# Designing a minibinder for a DjlA N-terminal domain-containing protein

The target is a bacterial co-chaperone DjlA N-terminal domain-containing protein.

Target sequence: MYALRLEPEFINNLTPEGRRWLARAVVNMINIDGKLDPNEMPYMHDAVILIDEMERTELLENAQKRKYMDLPNLTTDRKYVGELLYYFASIVAADSKISPSEVEFLKALGAKLGLPEQAVQDALDWTTKYLELQKIRLDSEIELANISPLYQTVESKLHEIDAQRK

Starting binder: RDYREVHRRFKAVVAEAEAQGVPISPSMRRLADKFDRDFLAKYARYEASGDDDDDDLEDELYFLAFLLMFLIAILEDALRKQRQ

Predicted complex (target, then binder):
Amino acid sequence: MYALRLEPEFINNLTPEGRRWLARAVVNMINIDGKLDPNEMPYMHDAVILIDEMERTELLENAQKRKYMDLPNLTTDRKYVGELLYYFASIVAADSKISPSEVEFLKALGAKLGLPEQAVQDALDWTTKYLELQKIRLDSEIELANISPLYQTVESKLHEIDAQRK
Amino acid sequence: RDYREVHRRFKAVVAEAEAQGVPISPSMRRLADKFDRDFLAKYARYEASGDDDDDDLEDELYFLAFLLMFLIAILEDALRKQRQ
Repeated sequence: MYALRLEPEFINNLTPEGRRWLARAVVNMINIDGKLDPNEMPYMHDAVILIDEMERTELLENAQKRKYMDLPNLTTDRKYVGELLYYFASIVAADSKISPSEVEFLKALGAKLGLPEQAVQDALDWTTKYLELQKIRLDSEIELANISPLYQTVESKLHEIDAQRK
Repeated sequence: RDYREVHRRFKAVVAEAEAQGVPISPSMRRLADKFDRDFLAKYARYEASGDDDDDDLEDELYFLAFLLMFLIAILEDALRKQRQ
């Protein structure tokens, strides 16, 4: 999983209003496509840790009423709006395929954060490139893990691999 | 297929929470029992129909699975805190 994560320190810096806003936004994003994706489970966990038990119950009750994108403008936590935007941009970019519904959600979210549409596009562009680079690194790590230590030296195996390349 | 796996995971996490003595509020238990019953009823119809054209039934089943995922996350967080 390449998406950016909510670190405990970042969560603790948010006001209670900011945490409730973020939890609602995450739940709304998961529910956009109407497609069941178990890979979205980590984002559901992110939403849960932002709020207490009473707030979780209220959010769950509101979710069962099928309320869509009922987010107010975020007027608190202004110094964190960039981090919030990039968190959501990373979620949208994580599937390798970016759906039109997810882009529309992210643009609407950016407006609720008080950000220009160009900032949203820049965040998508950056997170797409970031995730591509992380995949390249992961693929390399997997290939290197397959180089057997039973071979007498790593140099001998790397030489063999290089000889097979054109 | 994914619907059944979400429900299996939900039942497993409820059973573990009960075994570990995790406190579950009456409101949360009411929601969990309701969503479990509603899911099972819809899933049985979904399997029996075999009708790929019943978009309303699948939409309802998806939404129940989504609510079960939310409950899974809540219970897994409570289990994690119990172990601290």

Every structure and binding outcome here comes from prediction, and none has been measured.

## 1. R9W, F35T, E60Q, A73L

With these four binder replacements, the mutant ranks far lower than the starting design, which remains the template (the best design so far). The complex is too uncertain to read new contacts. Binder A73, in helix 3, originally sits against target M44 and H45, where leucine may be too bulky. However, F35T also removes a ring that meets target Q64, and R9W and E60Q alter the interface edge, so the cause is open.

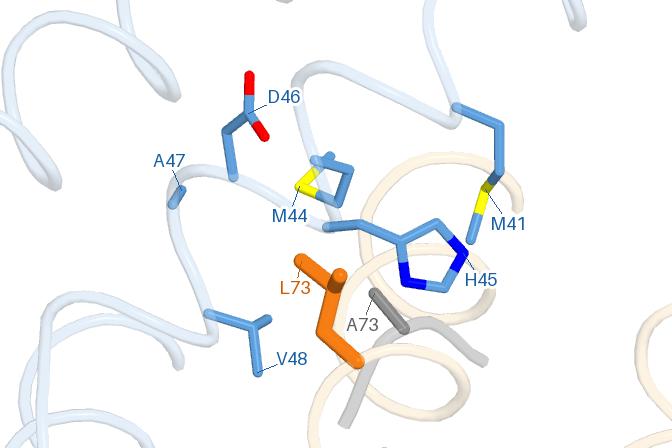
A73L laid onto the earlier pose near target M44, H45 and V48, with the old side chain gray, the new one orange and target residues blue. In every panel, a dashed line is a polar contact in that particular model; the description keeps to bonds found in a majority of the models.

## 2. D2E, E60R, Y62I, K81S

Predicted affinity decreases sharply, and the template stays. No reliable pose emerges. My main suspect is Y62I: the helix 3 tyrosine hydrogen-bonds to target N31 and lies along the target's G34–L36 loop, and isoleucine has neither its hydroxyl nor its reach. E60R also puts a positive charge near target R66.

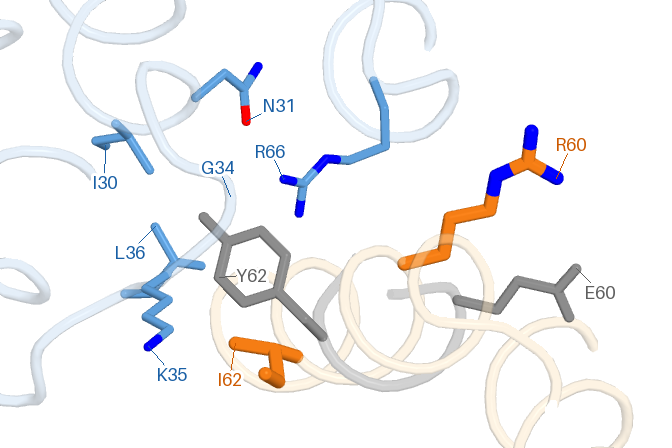
Y62I and E60R with target N31, G34, K35, L36 and R66.

## 3. R1S, V6I, S25P

This mutant ranks higher and becomes the template. In helix 1, V6 touches only target L36, while the longer isoleucine also reaches P38, a sensible match for that nonpolar patch. Loop residue 25 gains a contact with target E53 as proline, and residue 1 has no lasting contact either way. Binder D2 and M69 also pick up target P38 and E40, respectively, though binder L31 loses E61. Wider coverage plausibly explains the gain.

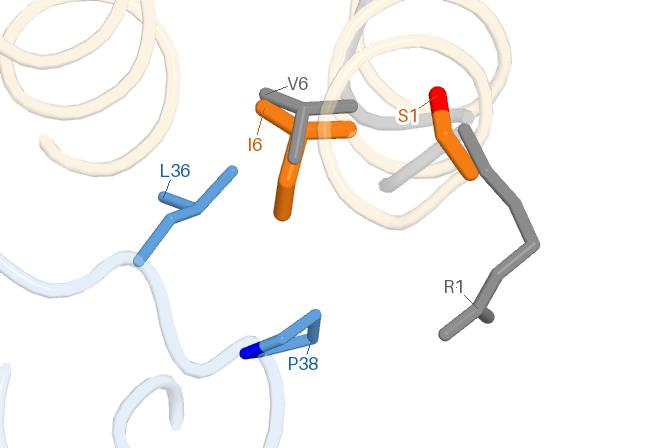
V6I and R1S with target L36 and P38.

## 4. E5R, V22A, L71I, R80E

Predicted affinity increases, so all four replacements carry forward. The contacts hardly explain why. Binder residue 71, in helix 3, meets target L60 as either leucine or isoleucine. The new R5 just grazes target P38, residue 80 gives up a faint contact with target I49, and loop residue 22 stays out of the interface.

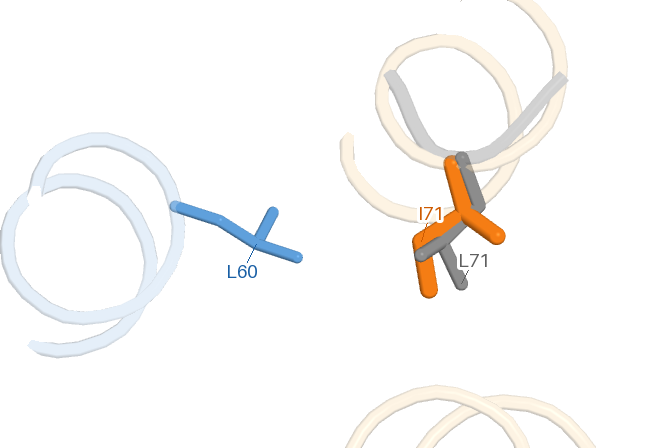
L71I beside target L60.

## 5. D2N, I72T

The pair is predicted to diminish binding and is dropped. Binder N2 gains a hydrogen bond to the backbone of target L36, but binder Y3 loses that leucine, and M28 and L31 in helix 2 lose target T57 and L60. T72 still touches target M41, although a smaller, polar side chain probably suits methionine less well than isoleucine does.

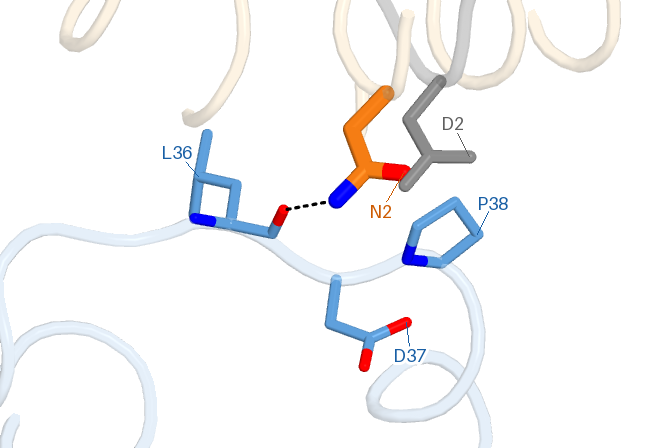
D2N with target L36, D37 and P38.

## 6. R4L, F63D

The ranking is essentially unchanged, and the template is kept. Binder F63, in helix 3, rests against target Q64 and K67, whereas aspartate forms a salt bridge with K67. That charge pair may make up for the missing ring at this polar edge. Residue 4 makes no lasting contact before or after.

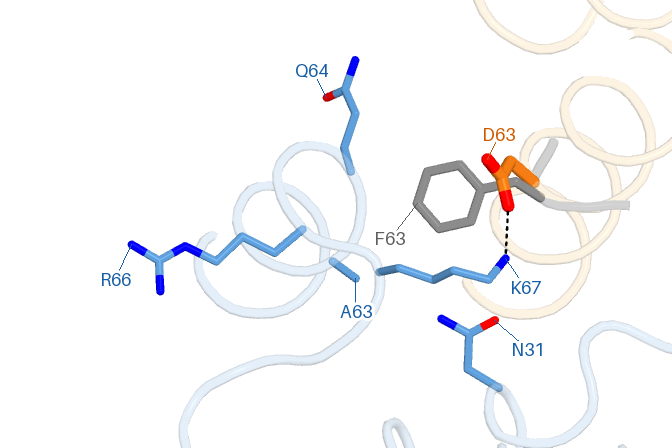
F63D with target Q64, R66 and K67.

## 7. D2N, Y3F, I72T, I74V

This combination ranks worse, so the template stands. Binder N2 again bonds to the backbone of target L36, while residues 3 and 65 both lose their contact with that leucine. T72 keeps target M41, and V74 keeps target V48 and R56. Both mutants containing D2N and I72T fall back, which casts suspicion on the pair without separating them.

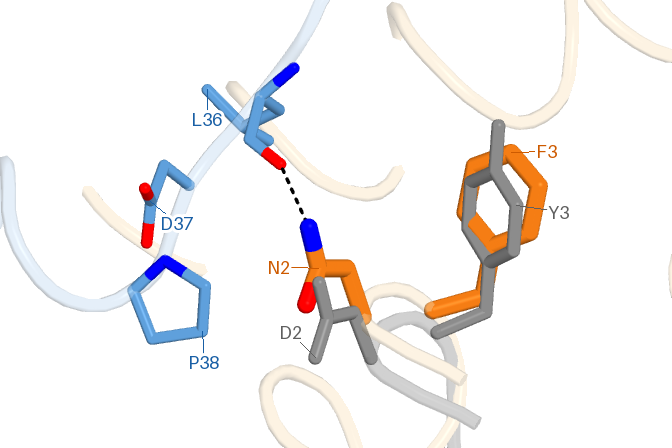
D2N and Y3F with target L36, D37 and P38.

## 8. L31Y, I74V

The mutant is predicted to bind more tightly and takes over as the template. In helix 2, binder L31 touches only target L60. Tyrosine keeps that contact, extends to E61 and Q64, and hydrogen-bonds to E61. A ring with a polar tip suits a spot where a leucine borders polar residues, so L31Y is the likelier contributor, though it is not tested alone. V74 retains target V48 but lets go of R56, which binder F70 now reaches.

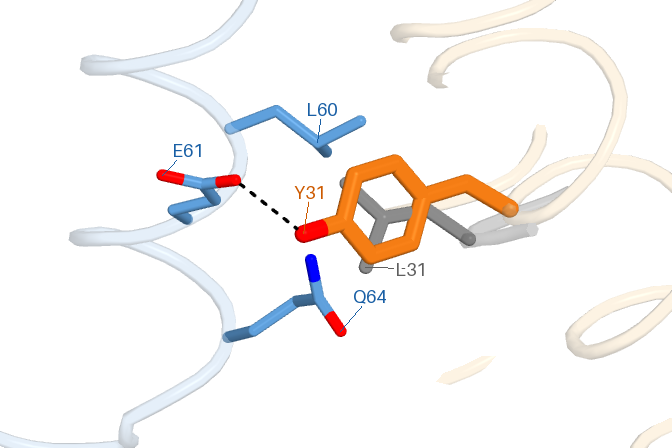
L31Y with target L60, E61 and Q64.

## 9. R5L, F63D, F70L, K81I

Predicted affinity decreases, and none of these is kept. Binder F70, in the middle of helix 3, spans target V27, M44, V48, R56, L59 and L60. Leucine reaches only M44, L59 and L60, probably leaving this largely hydrophobic pocket underfilled. D63 finds no salt bridge this time, and L5 only brushes target P38. K81I removes a like-charge approach to target R56, but any benefit is outweighed.

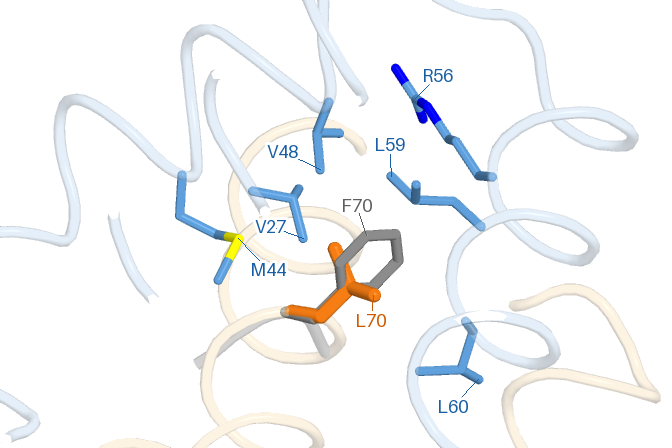
F70L with target V27, M44, V48, R56, L59 and L60.

## 10. F70G, I72Q

These replacements rank far lower, leaving the template in place. The prediction yields no dependable complex. Glycine removes the whole side chain from the pocket around target M44 and L59 and tends to destabilize helices, while glutamine puts a polar group where binder I72 meets target M41. Either could contribute.

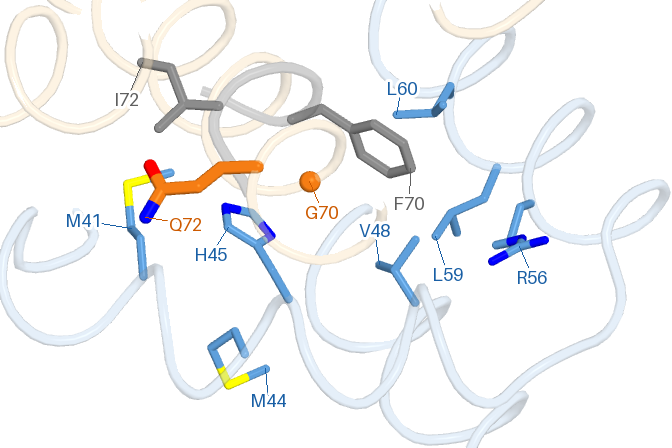
F70G and I72Q with target M41, M44, V48, L59 and L60.

## 11. D2M, Y3F, M28L, F63P

The mutant is predicted to bind more weakly and is set aside. Binder M2 and F3 preserve their predecessors' contacts with the target's L36–P38 loop, so the visible losses lie mostly elsewhere. Binder M28 stretches across target R56, T57 and L60, but the shorter, branched leucine only skims L60. P63 loses target Q64, and proline may also distort helix 3 right beside binder Y62.

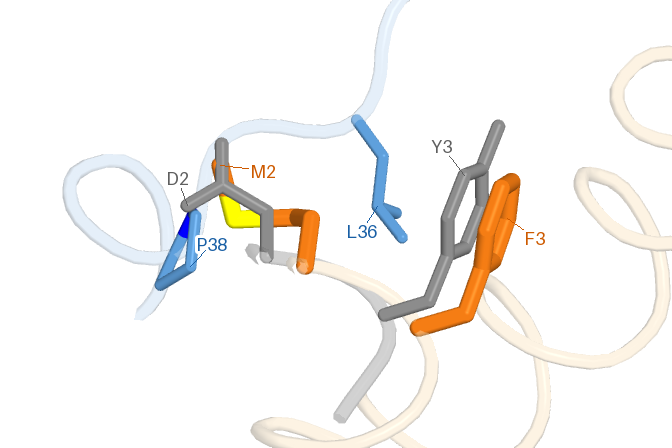
D2M and Y3F with target L36 and P38.

## 12. F63K, F70Y, I72L, A73W

This set ranks much worse, and the template is retained. Without a trustworthy pose, I can only reason from the old contacts. Binder A73 is hemmed in by target M44, H45 and V48, so tryptophan is likely to clash. F70Y adds a hydroxyl to a mostly nonpolar pocket, and F63K brings a positive charge near target R66 and K67.

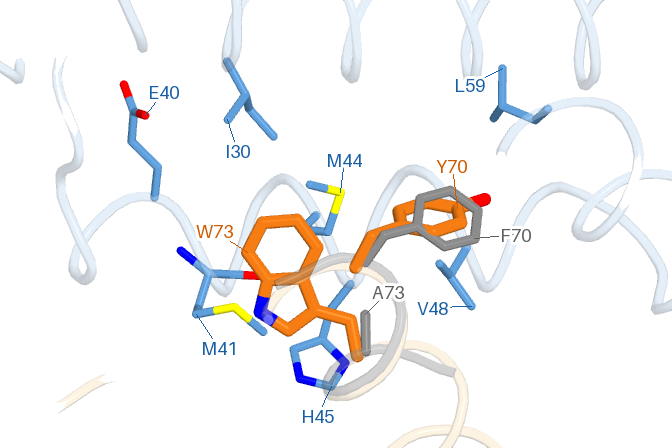
F70Y and A73W laid onto the earlier pose, with target M44, H45, V48 and L59.

## 13. R9H, P25F

Predicted affinity holds about level, so the template does not change. In the binder loop, F25 keeps proline's contact with target E53 and adds M54, while nearby binder S27 gains target T57. In helix 1, the shorter H9 loses target M41, and binder R5 slips off P38. The gains and losses may simply cancel.

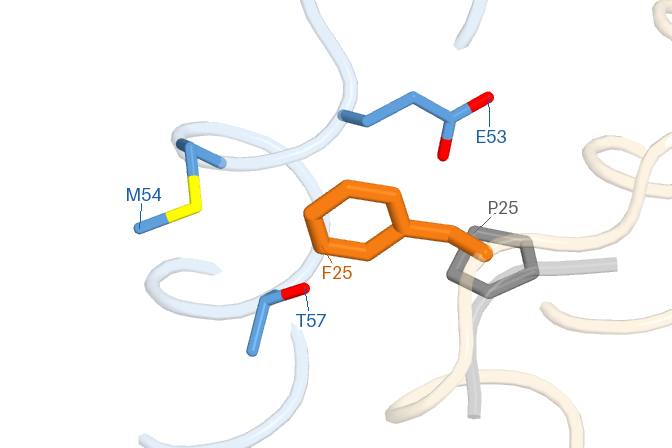
P25F with target E53, M54 and T57.

## 14. P25A, L67F, M69Q, D77N

These four are predicted to diminish binding greatly and are discarded. In helix 3, neutral N77 cannot form the salt bridge that D77 makes with target R56. Q69 keeps target M41 but loses E40 and makes the position more polar, and binder D2 and R5 come away from the target's L36–P38 loop. A25 still meets target E53, and F67 adds target L60 and A63, so extra contacts at one position do not guarantee a better rank.

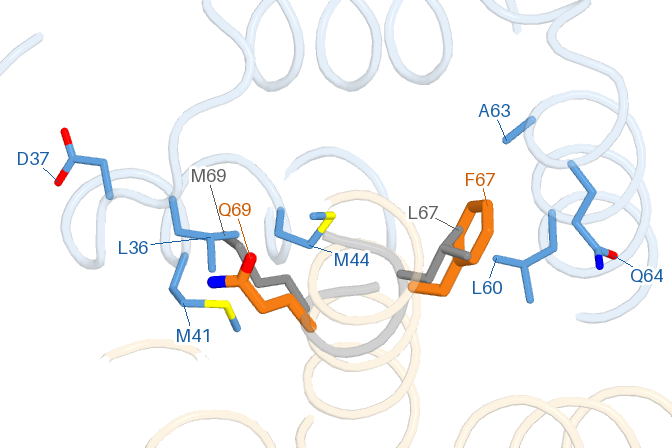
M69Q and L67F with target M41, M44, L60, A63 and Q64.

## 15. Y62F, F70I

The mutant ranks far below the template, which stays. Binder Y62 hydrogen-bonds to target N31 and the backbone of I30. Phenylalanine cannot do this, and it turns up against target R56 and L60, while I70 now meets target I30 and M44. The binder has evidently shifted on the target, perhaps because it loses a polar anchor and its pocket-filling ring together.

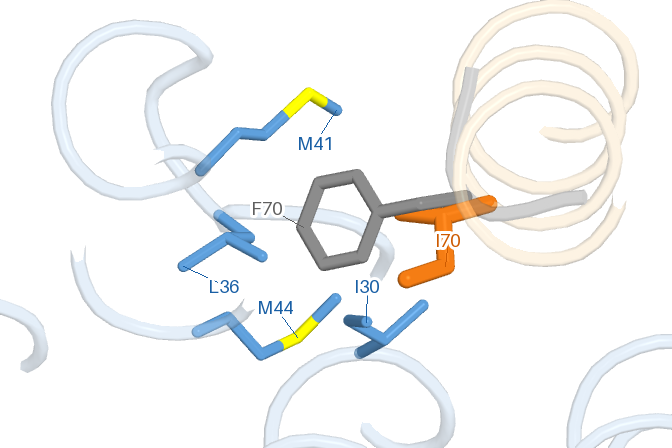
F70I with the old binder laid onto the new pose, near target I30, L36, M41 and M44.

## 16. Y62F, F63L, K81F

Predicted affinity decreases steeply, and the template again carries on. The binder's placement is unresolved. F70 is intact here, which strengthens the case that the hydroxyl of binder Y62 matters. That remains an inference, since F63L also alters the contact with target Q64 and K81F adds a ring near target R56.

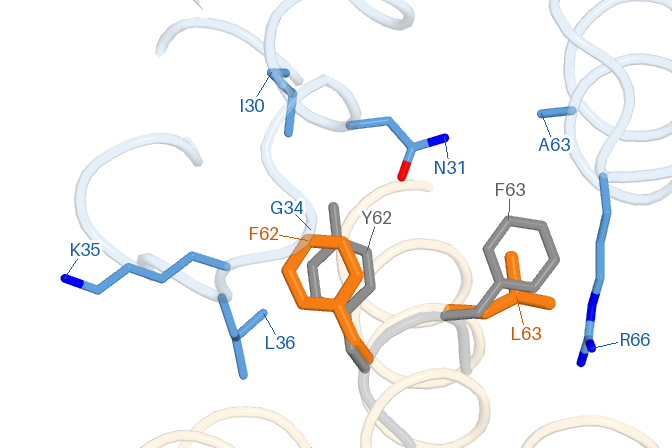
Y62F and F63L laid onto the earlier pose, with target I30, N31, L36, A63 and R66.

## 17. D2G, R5Q, F63Y, A73V

This mutant ranks far worse and is not adopted. V73 touches the same target residues as alanine (M44, H45 and V48), but binder F70 loses target V27, and binder E76 loses its hydrogen bond to H45. The branched valine may be nudging helix 3 outward. G2 and Q5 also give up most of their predecessors' hold on the target's L36–P38 loop. Y63 gains a hydrogen bond to the backbone of target A63, which does not rescue the mutant.

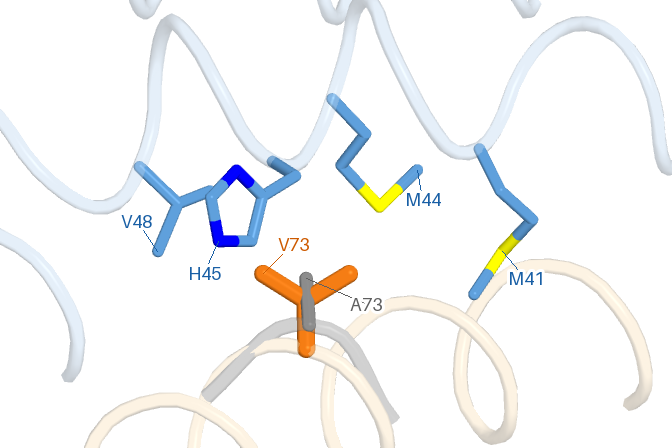
A73V with target M41, M44, H45 and V48.

## What this target wants from a binder

The best design is mutant 8, which carries R1S, E5R, V6I, V22A, S25P, L31Y, L71I, I74V and R80E. It ranks far higher than the start and has a confidently predicted interface.

Final binder: SDYRRIHRRFKAVVAEAEAQGAPIPPSMRRYADKFDRDFLAKYARYEASGDDDDDDLEDELYFLAFLLMFIIAVLEDALEKQRQ

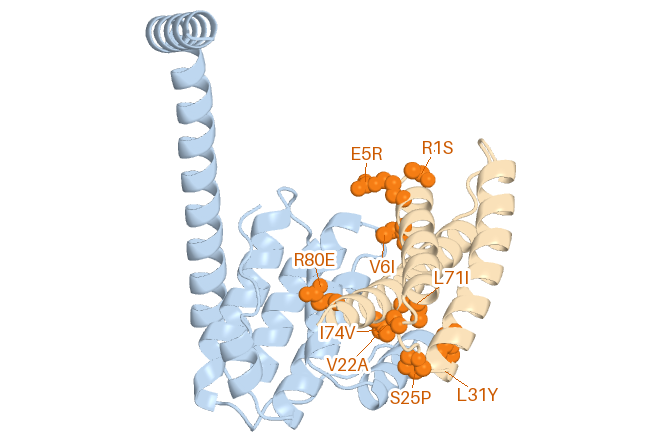
The final complex, with the target pale blue, the binder pale orange and side chains that differ from the start as orange spheres.

Replacements always come in groups, so these preferences are inferred. The predictions favor a hydrophobic helix 3 face, with binder F70 filling the pocket around target M44, V48 and L59, and F66 against target V27 and I30. They favor nonpolar M69 and I72 at target M41 and a small alanine at binder position 73. Polar anchors flank this core: binder Y62 to target I30 and N31, E76 to target H45, and D77 to target R56.

Around it, the predictions favor isoleucine at binder position 6 over target L36 and P38, a long methionine at 28 across target R56, T57 and L60, and tyrosine at 31 reaching from target L60 to E61. Binder positions 25 and 63 look more tolerant.

The changes to avoid are those found only in lower-ranking mutants: losing the Y62 hydroxyl, replacing F70, enlarging A73, making 69 or 72 polar, neutralizing D77, or putting proline at 63 in helix 3.